The binder covers a patch of helices and loops on a response regulator transcription factor from Flavobacterium. A helix near the start of the target chain forms one side of this surface, and a later segment with an exposed loop forms the other. The patch mixes hydrophobic side chains with polar and charged ones.

Target sequence: MNLNILIVDDHPMTVDSYVNLLSDDQFQENTPNFIKSYNCEDAHNKIILNLKQNINIDVALLDINLPPYKQLNINDGIDLAFLLKEKFTKCKIVLLTMRSEPLTVDKIIKGIRPEGFISKNDINFESFPVICKNIIDGEIFRSSTIVESQRELFKKNINWDHHDNQILILISQGVKTVNLTDYIPLSMSAIEKRKANIKDQLLRGKGSDKDLIEKAKTLGLL

The starting design is a helical minibinder of 63 residues: RRAVFRYVMRNPAARRAVERYVAENPEIQRRYPGGPIMFLAYYFQYGEEDRYYDEILEILRRL

Predicted starting complex, target first:
């Protein structure tokens, strides 16, 4: 059975590029069925039509900046992503965008929790089908520019400095927290406060030092 | 221009040649941000200058 892939971008040759790259037999054994749309109104209408006809939408490739459907207050690809998550709960959401502002990225990730979040600057002809295949296979993917935006916001939120860097590096090397005062010119209280703050931002305050190190590596802090 | 676009999108060697061309031309990267996929899509649809198109045709002729 062929995948049904919705592609929404207001530039027709961009849509054609994605269709061509995802029509390669290296991507899927059976060529997907493509639902192409160029604005929020048409995309909404096609989503609703598929819902009424009991025809699934398995993957959605959504540009964020799109001509809006003002009558229904569907103003961009983010609003379409929420609609898709509500109506097709198993649909994989892949956001493709030129926008990478840290606060915008954070808001999108926390709100939609897309399976793919990709800066258009981070992909090329060879990588794009591979990234999409991995997302379809269950990976959560963030391209390098998106990860950089997450890292930038994290560092700003905790007022990141070289002592925070020292804490992470030493813990990753197996130094116990109690021994960090041997290496860092801070009180144990100050070190514990900084470590707790880092954990709060990266793990929501819960997790092991192993979990912390793993998350830090994902953000390129280590 | 649409025929050349389709040829490039269907031909892996042509795609690799265009990627190299874009990577070697910082002017293109400034004018058409978004990498080689976006360059092909935007330039071939909207670009007014013929120089990049002519250079790409020469590259493709030699494949």
């Amino acid at each position: 059975m062929n995948l049904n892939i919705l592609i929404v971008d207001d530039h027709p040759m961009t849509v054609d590029s994605y269709v061509n790259l995802l029509s390669d037999d290296q991507f899927q054994e059976n060529t997907p069925n493509f639902i192409k749309s160029y604005n929020c109104e048409d995309a909404h209408n096609k989503i609703i039509l598929n819902l009424k006809q009991n025809i699934n939408i398995d993957v959605a490739l959504l540009d964020i900046n799109l001509p809006p459907y003002k009558q229904l207050n569907i103003n961009d690809g983010i609003d379409l992503a929420f609609l898709l998550k509500e109506k097709f709960t198993k649909c994989k959401i892949v956001l493709l965008t030129m926008r990478s502002e840290p606060l915008t990225v954070d808001k999108i990730i926390k709100g939609i929790r897309p399976e793919g979040f990709i800066s258009k600057n981070d992909i090329n002809f060879e990588s794009f089908p591979v990234i999409c295949k991995n997302i379809i296979d269950g990976e959560i993917f963030r391209s390098s520019t998106i990860v950089e935006s997450q890292r930038e916001l994290f560092k700003k939120n905790i007022n990141w400095d070289h002592h925070d860097n020292q804490i992470l590096i030493l813990i990753s090397q197996g130094v116990k927290t109690v021994n960090l005062t041997d290496y860092i010119p801070l009180s144990m209280s100050a070190i514990e406060k900084r470590k707790a703050n880092i954990k709060d931002q990266l793990l929501r305050g819960k997790g092991s030092d192993k979990d912390l190190i793993e998350k830090a590596k994902t953000l390129g802090l280590l | 221009r649409r025929a050349v676009f389709r040829y490039v999108m269907r031909n892996p060697a042509a795609r690799r040649a265009v990627e190299r061309y874009v990577a070697e031309n910082p002017e293109i990267q400034r004018r058409y941000p978004g990498g080689p996929i976006m360059f092909l899509a935007y330039y071939f649809q909207y670009g007014e200058e013929d120089r990049y198109y002519d250079e790409i045709l020469e590259i493709l002729r030699r494949l």

All structures and outcomes here come from computation, not from an assay. Each step makes one substitution in the running best, the most favorably ranked binder up to that point.

## Step 1: Y42Q

Benchmarked against the starting design, the Y42Q variant ranks higher for predicted binding. In binder helix 4, Y42 rests against target H11 and hydrogen bonds to it. The glutamine only grazes target H11 and T14, while binder Y46 picks up a hydrogen bond to H11. Removing the large ring may let this helix settle more comfortably. Y42Q is carried forward.

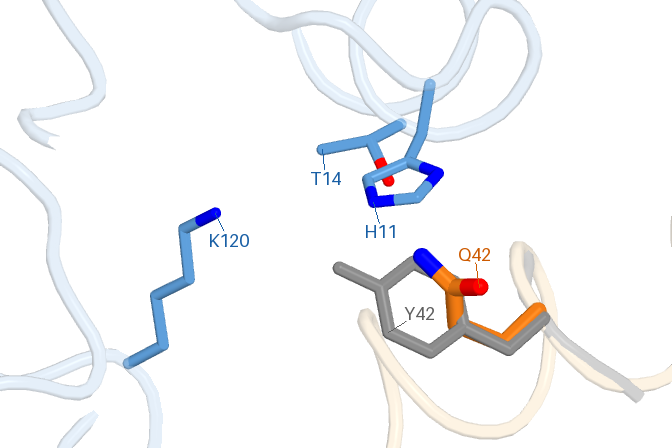
Y42Q is shown near target H11, T14 and K120, with the old side chain in gray, the new one in orange and target residues in blue. Here and below, any dashes link polar atoms that lie close in one sampled model; some don't hold up in repeat predictions, and the text doesn't count them.

## Step 2: E19D

For E19D, the computed result is much tighter binding. In binder helix 2, E19 contacts and hydrogen bonds to target N124. The shorter aspartate lies against target N124 and F125 and hydrogen bonds to the backbone of F125 and E126. These bonds probably anchor the loop well enough to outweigh the nearby negative charge of E126.

Elsewhere, binder V18 gains contact with target F125, and binder I37 with target Y18. Binder F5 loses target D16 and S17, and binder M9 loses target L21. E19D joins the running best.

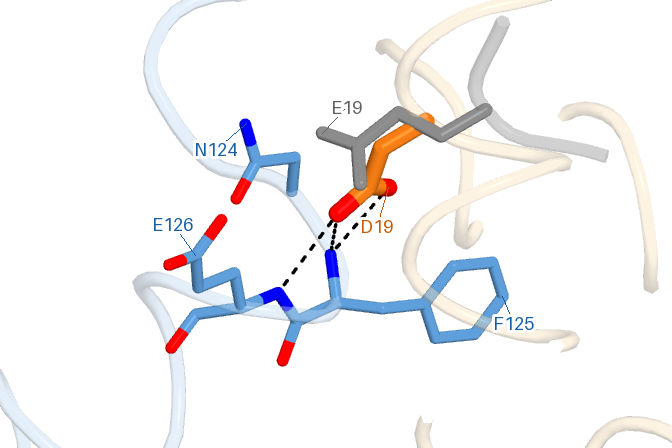
E19D is shown with target N124, F125 and E126.

## Step 3: I37L

I37L, within the binding region, is predicted to strongly disfavor binding. From binder helix 4, I37 nestles among target Y18, L21, N124, F125 and F128. Leucine touches the same residues, so the contacts do not explain the loss. This largely hydrophobic site may need the particular shape of isoleucine, which branches closer to the backbone. I37 stays.

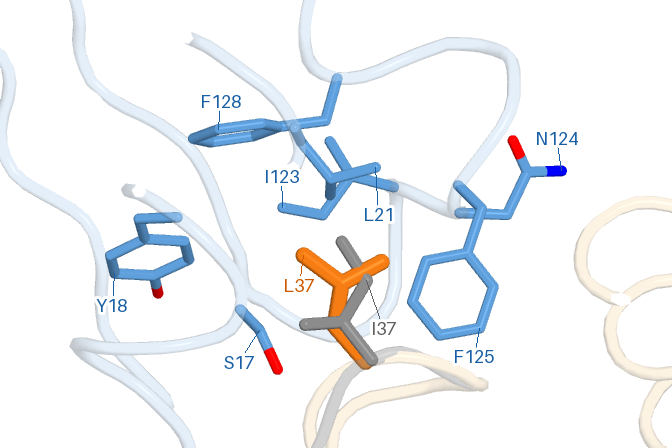
I37L is shown among target residues including Y18, L21, F125 and F128.

## Step 4: R15E

Relative to the running best, R15E is expected to make a far poorer binder. R15, in binder helix 2, lies along target L21 and F125 and forms a salt bridge with target D24. The variant has no reliable modelled placement on the target. A likely cause is that glutamate removes the bridge and brings a like charge toward D24. The substitution is dropped.

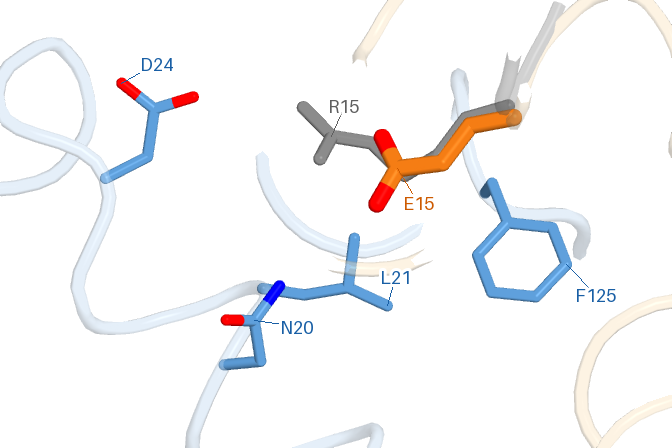
R15E is shown with target N20, L21, D24 and F125.

## Step 5: G35Q

The G35Q variant ranks far below the running best for predicted binding. G35 sits in the binder loop before helix 4 and only brushes target K120, N121 and I123. With glutamine, the prediction finds no dependable arrangement of the complex. Glycine allows backbone angles that other residues resist, and this loop may need them. G35 is retained.

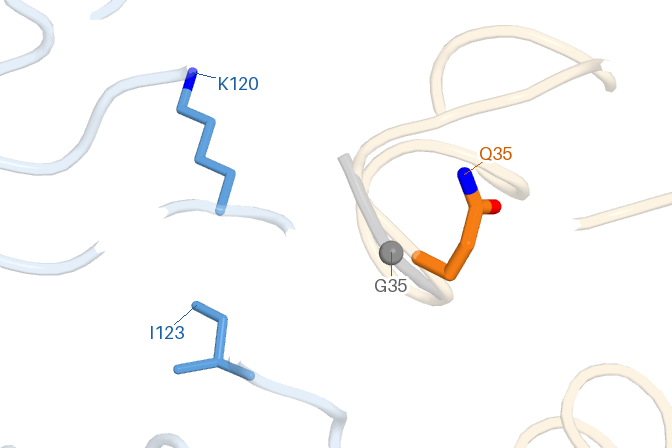
G35Q is shown beside target K120 and I123.

## Step 6: M38Q

Computed binding is essentially unaltered by M38Q. In binder helix 4, M38 leans on target T14 and K120. Glutamine keeps the K120 contact and hydrogen bonds to T14, while binder F5 regains target S17. A polar bond appears to be a fair exchange for the lost packing here. With no clear gain, the running best keeps M38.

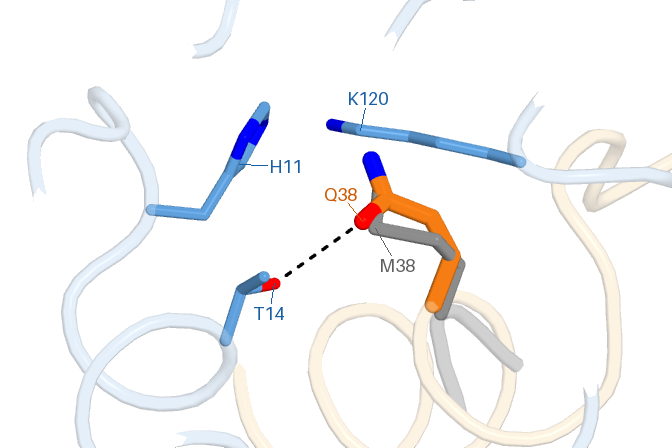
M38Q is shown with target H11, T14 and K120.

## Step 7: Q42H

Q42H has a roughly neutral influence on predicted binding. In binder helix 4, the glutamine makes only glancing contact with target H11, whereas histidine settles against it. Closer contact with H11 thus seems to bring little by itself, which also fits the earlier result for tyrosine. Q42 remains.

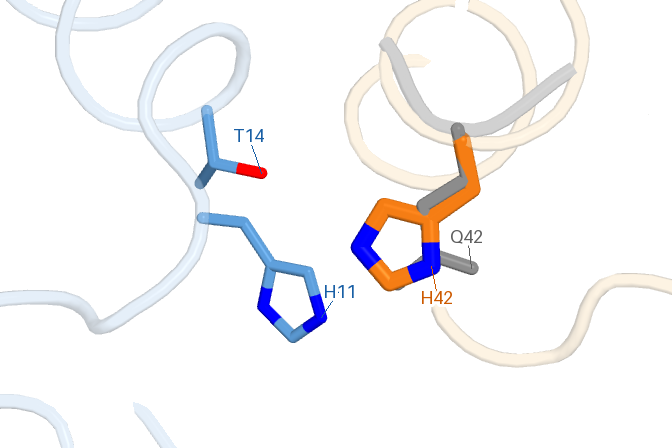
Q42H is shown next to target H11 and T14.

## Step 8: P36W

Compared with the running best, P36W gives a much poorer predicted binder. P36, at the start of binder helix 4, fits against target N124 and F125. The tryptophan variant cannot be placed with confidence, so its contacts are unknown. Proline is compact and suits the first turn of a helix, and a bulky indole may crowd the target loop. P36 is kept.

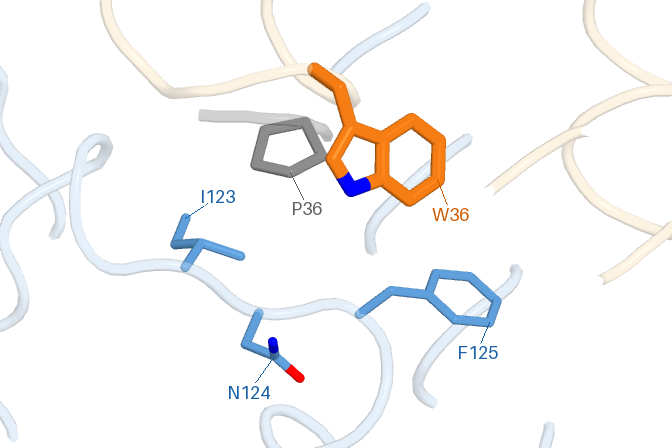
P36W is shown with target I123, N124 and F125.

## Step 9: F5W

Set against the running best, the F5W variant ranks higher for predicted binding. At this stage F5, in binder helix 1, contacts only target M13. Tryptophan spreads over target M13, D16 and S17 and hydrogen bonds to S17, although binder M38 loses target T14. A larger ring with an NH donor plausibly suits this partly polar stretch of helix. F5W is carried forward alongside Y42Q and E19D.

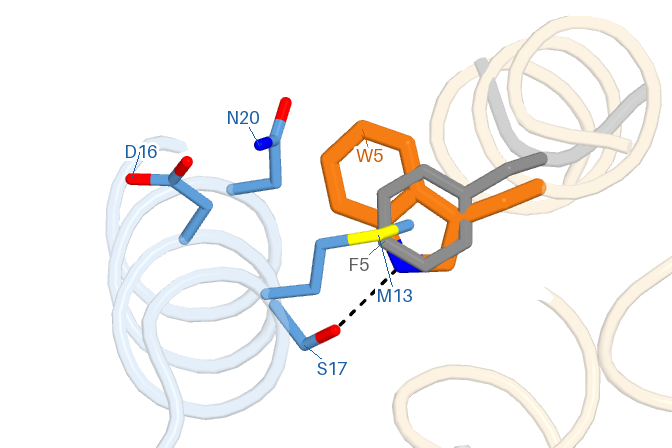
F5W is shown against target M13, D16, S17 and N20.

## Step 10: R15I

For R15I, computed binding is much weaker. Isoleucine in binder helix 2 still touches target F125, but lacks the arginine's contact with target L21 and its salt bridge to target D24. Binder V18 also loses F125. Together with R15E, this suggests that the position needs reach and positive charge, and that avoiding repulsion is not enough. R15 stays.

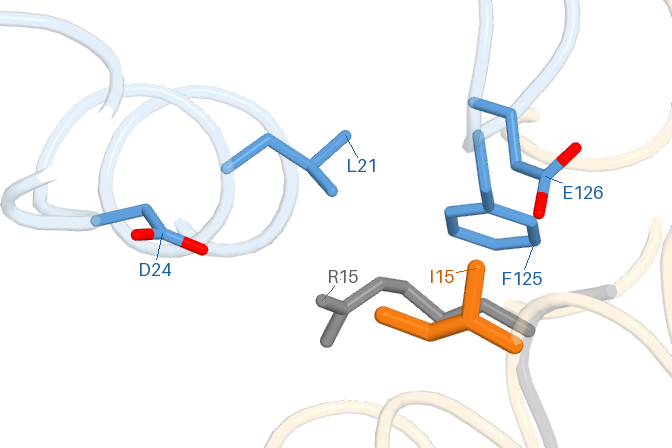
R15I is shown with target L21, D24, F125 and E126.

## Step 11: G35Y

G35Y, in the binder loop, strongly disfavors modelled binding. Tyrosine merely skims target K120, N121 and I123, just as glycine does, so the contacts offer no explanation. Since glutamine and tyrosine both fare badly, the loop probably depends on glycine's backbone freedom or small size. The running best is unchanged.

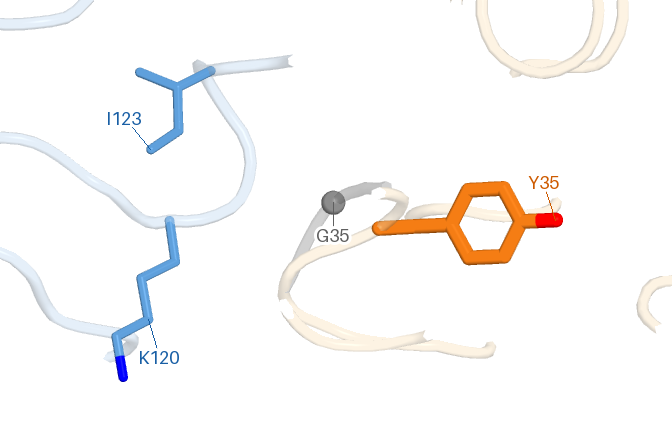
G35Y is shown near target K120 and I123.

## Step 12: R16E

Relative to the running best, R16E yields a roughly equivalent predicted binder. R16, in binder helix 2, touches target E126. Glutamate makes no lasting contact with the target, and binder W5 loses its packing against target S17. The charge reversal that is so costly at binder position 15 is tolerated here, presumably because R16 is peripheral and has no salt bridge to the target to lose. R16E is not adopted.

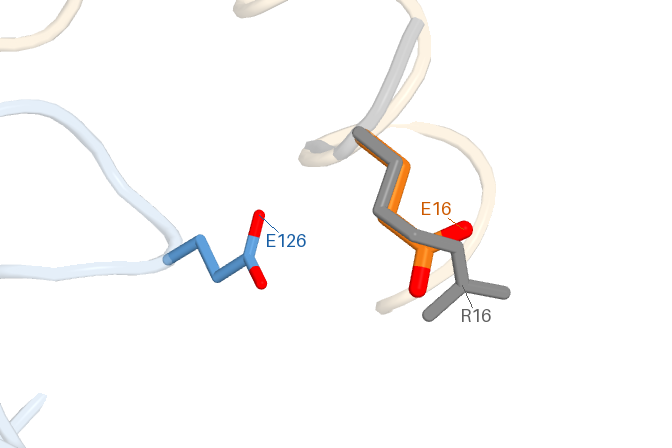
R16E is shown beside target E126.

## Step 13: M9K

Benchmarked against the running best, the M9K variant ranks far lower for predicted binding. From binder helix 1, M9 reaches target S17, N20 and F125. Lysine keeps only N20 of these and adds a salt bridge to target D16. Also lost are the hydrogen bonds from binder W5 to target S17 and from binder Q42 to target H11, and the contact of binder V18 with target F125. The new bridge apparently cannot repay that disruption, and M9 is retained.

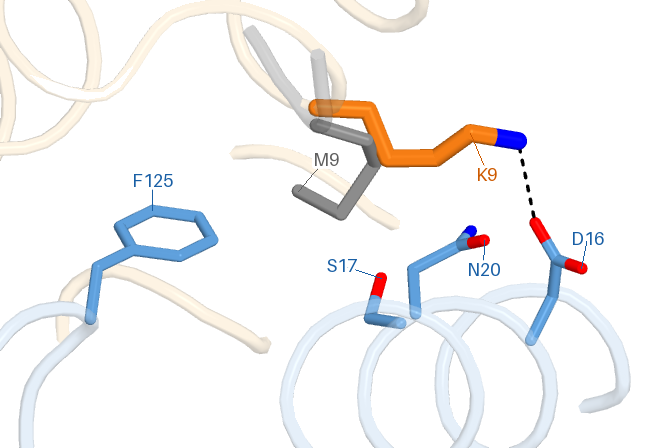
M9K is shown with target D16, S17, N20 and F125.

## Step 14: M9R

The computed effect of M9R is much weaker binding. Arginine in binder helix 1 touches target N20 but gives up target S17 and F125. Binder W5 loses both its packing and its hydrogen bond with S17, and binder V18 loses F125, while binder M38 regains target T14. Both charged replacements point to a need for a hydrophobic side chain beside F125. M9 stays.

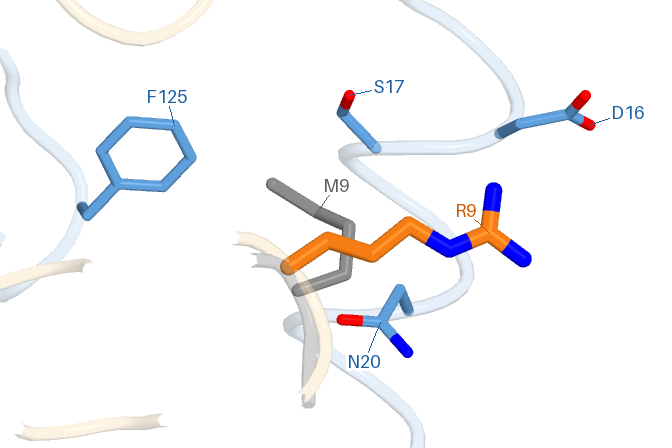
M9R is shown near target D16, S17, N20 and F125.

## Step 15: L40P

L40P, within binder helix 4, is predicted to disfavor binding heavily. Leucine presses against target F125, whereas proline contacts target M13 instead. Binder M38 gains target H11 and T14, and binder A41 also gains H11. Proline inside a helix breaks backbone hydrogen bonding, so these added contacts may reflect a distorted or shifted helix that covers F125 less well. The substitution is dropped.

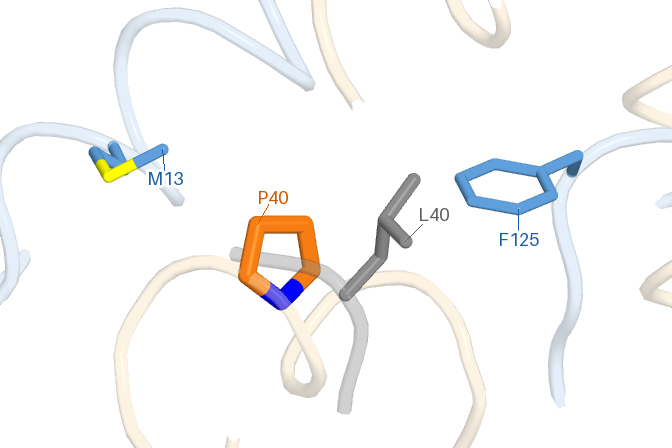
L40P is shown with target M13 and F125.

## Step 16: L40R

Next to the running best, L40R is expected to make a much poorer binder. It replaces the helix 4 leucine that meets target F125, and no trustworthy bound arrangement emerges. Arginine is comfortable in helices, so the problem it shares with proline is probably the loss of snug hydrophobic contact with F125. L40 is kept.

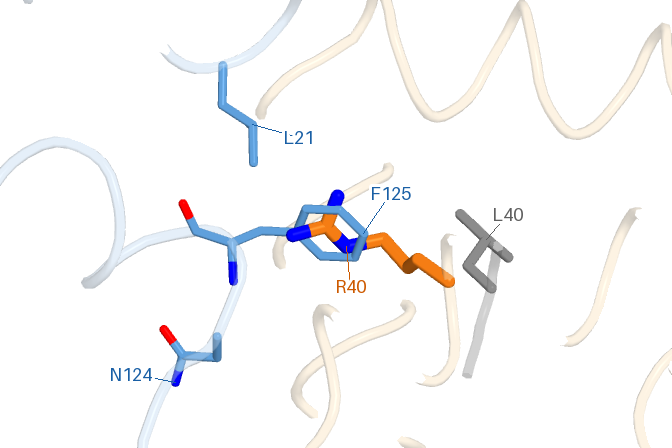
The L40R variant is laid onto the earlier design's pose, with target L21, N124 and F125 drawn.

## Step 17: I37T

The I37T variant ranks far below the running best in modelled binding. Binder I37 contacts target Y18, L21, N124, F125 and F128, but with threonine the binder's position is uncertain. Threonine branches as isoleucine does, yet is smaller and polar. Read with I37L, this suggests that the site needs both hydrophobic bulk and a specific shape. I37 remains.

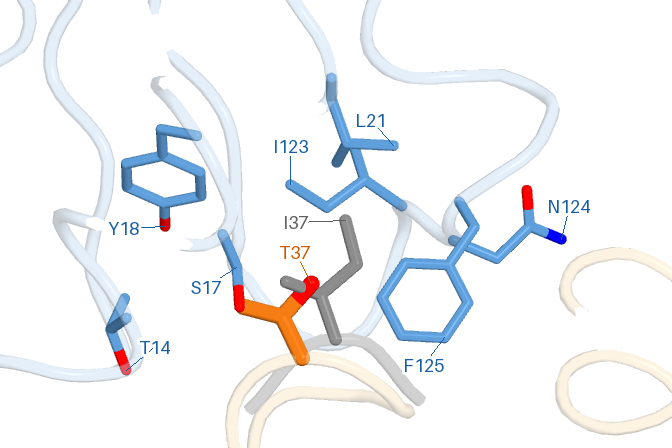
I37T is shown among target residues including Y18, L21, N124 and F125.

## Step 18: G34P

For G34P, computed binding is weaker. In the binder loop, G34 makes a backbone hydrogen bond to target N121. Proline exchanges it for contacts with target M98, K120 and N121. Binder M38 gains target T14, but binder I37 loses target Y18. Proline has no backbone NH and stiffens the loop, which may account for both the lost bond and the altered fit of I37. G34 is retained.

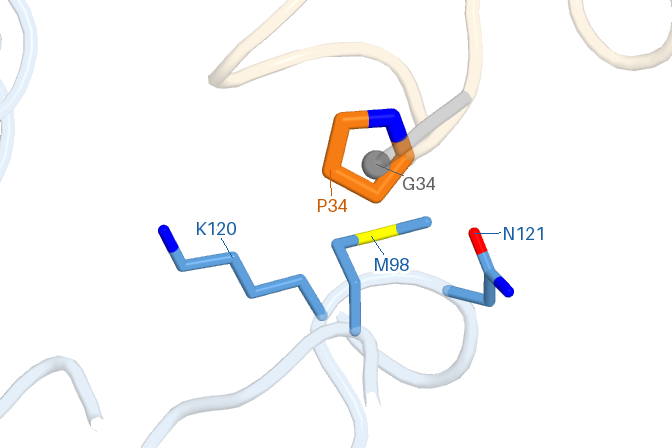
G34P is shown with target M98, K120 and N121.

## The resulting design

The best design overall carries F5W, E19D and Y42Q. It ranks far above the start for predicted binding, and its interface is modelled with confidence.

Final sequence: RRAVWRYVMRNPAARRAVDRYVAENPEIQRRYPGGPIMFLAQYFQYGEEDRYYDEILEILRRL

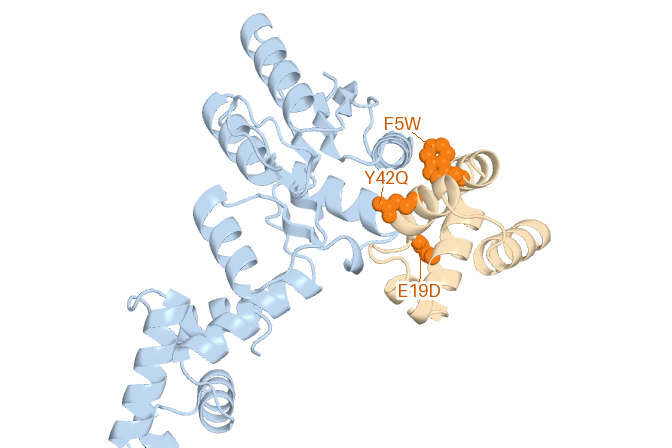
The whole final complex is shown with the target in pale blue, the binder in pale orange and the side chains that differ from the start as orange spheres.

## What this target wants from a binder

The predictions favor a hydrophobic enclosure around target F125, supplied by binder V8, M9, V18, P36, I37 and L40. Among the residues tried, they prefer methionine at 9, compact proline at 36, isoleucine at 37 and leucine at 40.

Around that core, they favor well placed polar groups on the binder: a short aspartate at 19 to meet the backbone of target F125 and E126, arginine at 15 to pair with target D24, and tryptophan at 5 to cover target M13 and hydrogen bond to target S17. Binder position 42 does better with glutamine than tyrosine, and histidine serves about as well as glutamine. Binder positions 16 and 38 tolerate glutamate and glutamine, respectively.

The predictions argue against positive charge at binder positions 9 and 40, proline at 40, a bulky ring at 36, the loss of arginine at 15, and even a conservative change at 37. They also favor keeping glycine at 34 and 35, where the binder loop passes the target.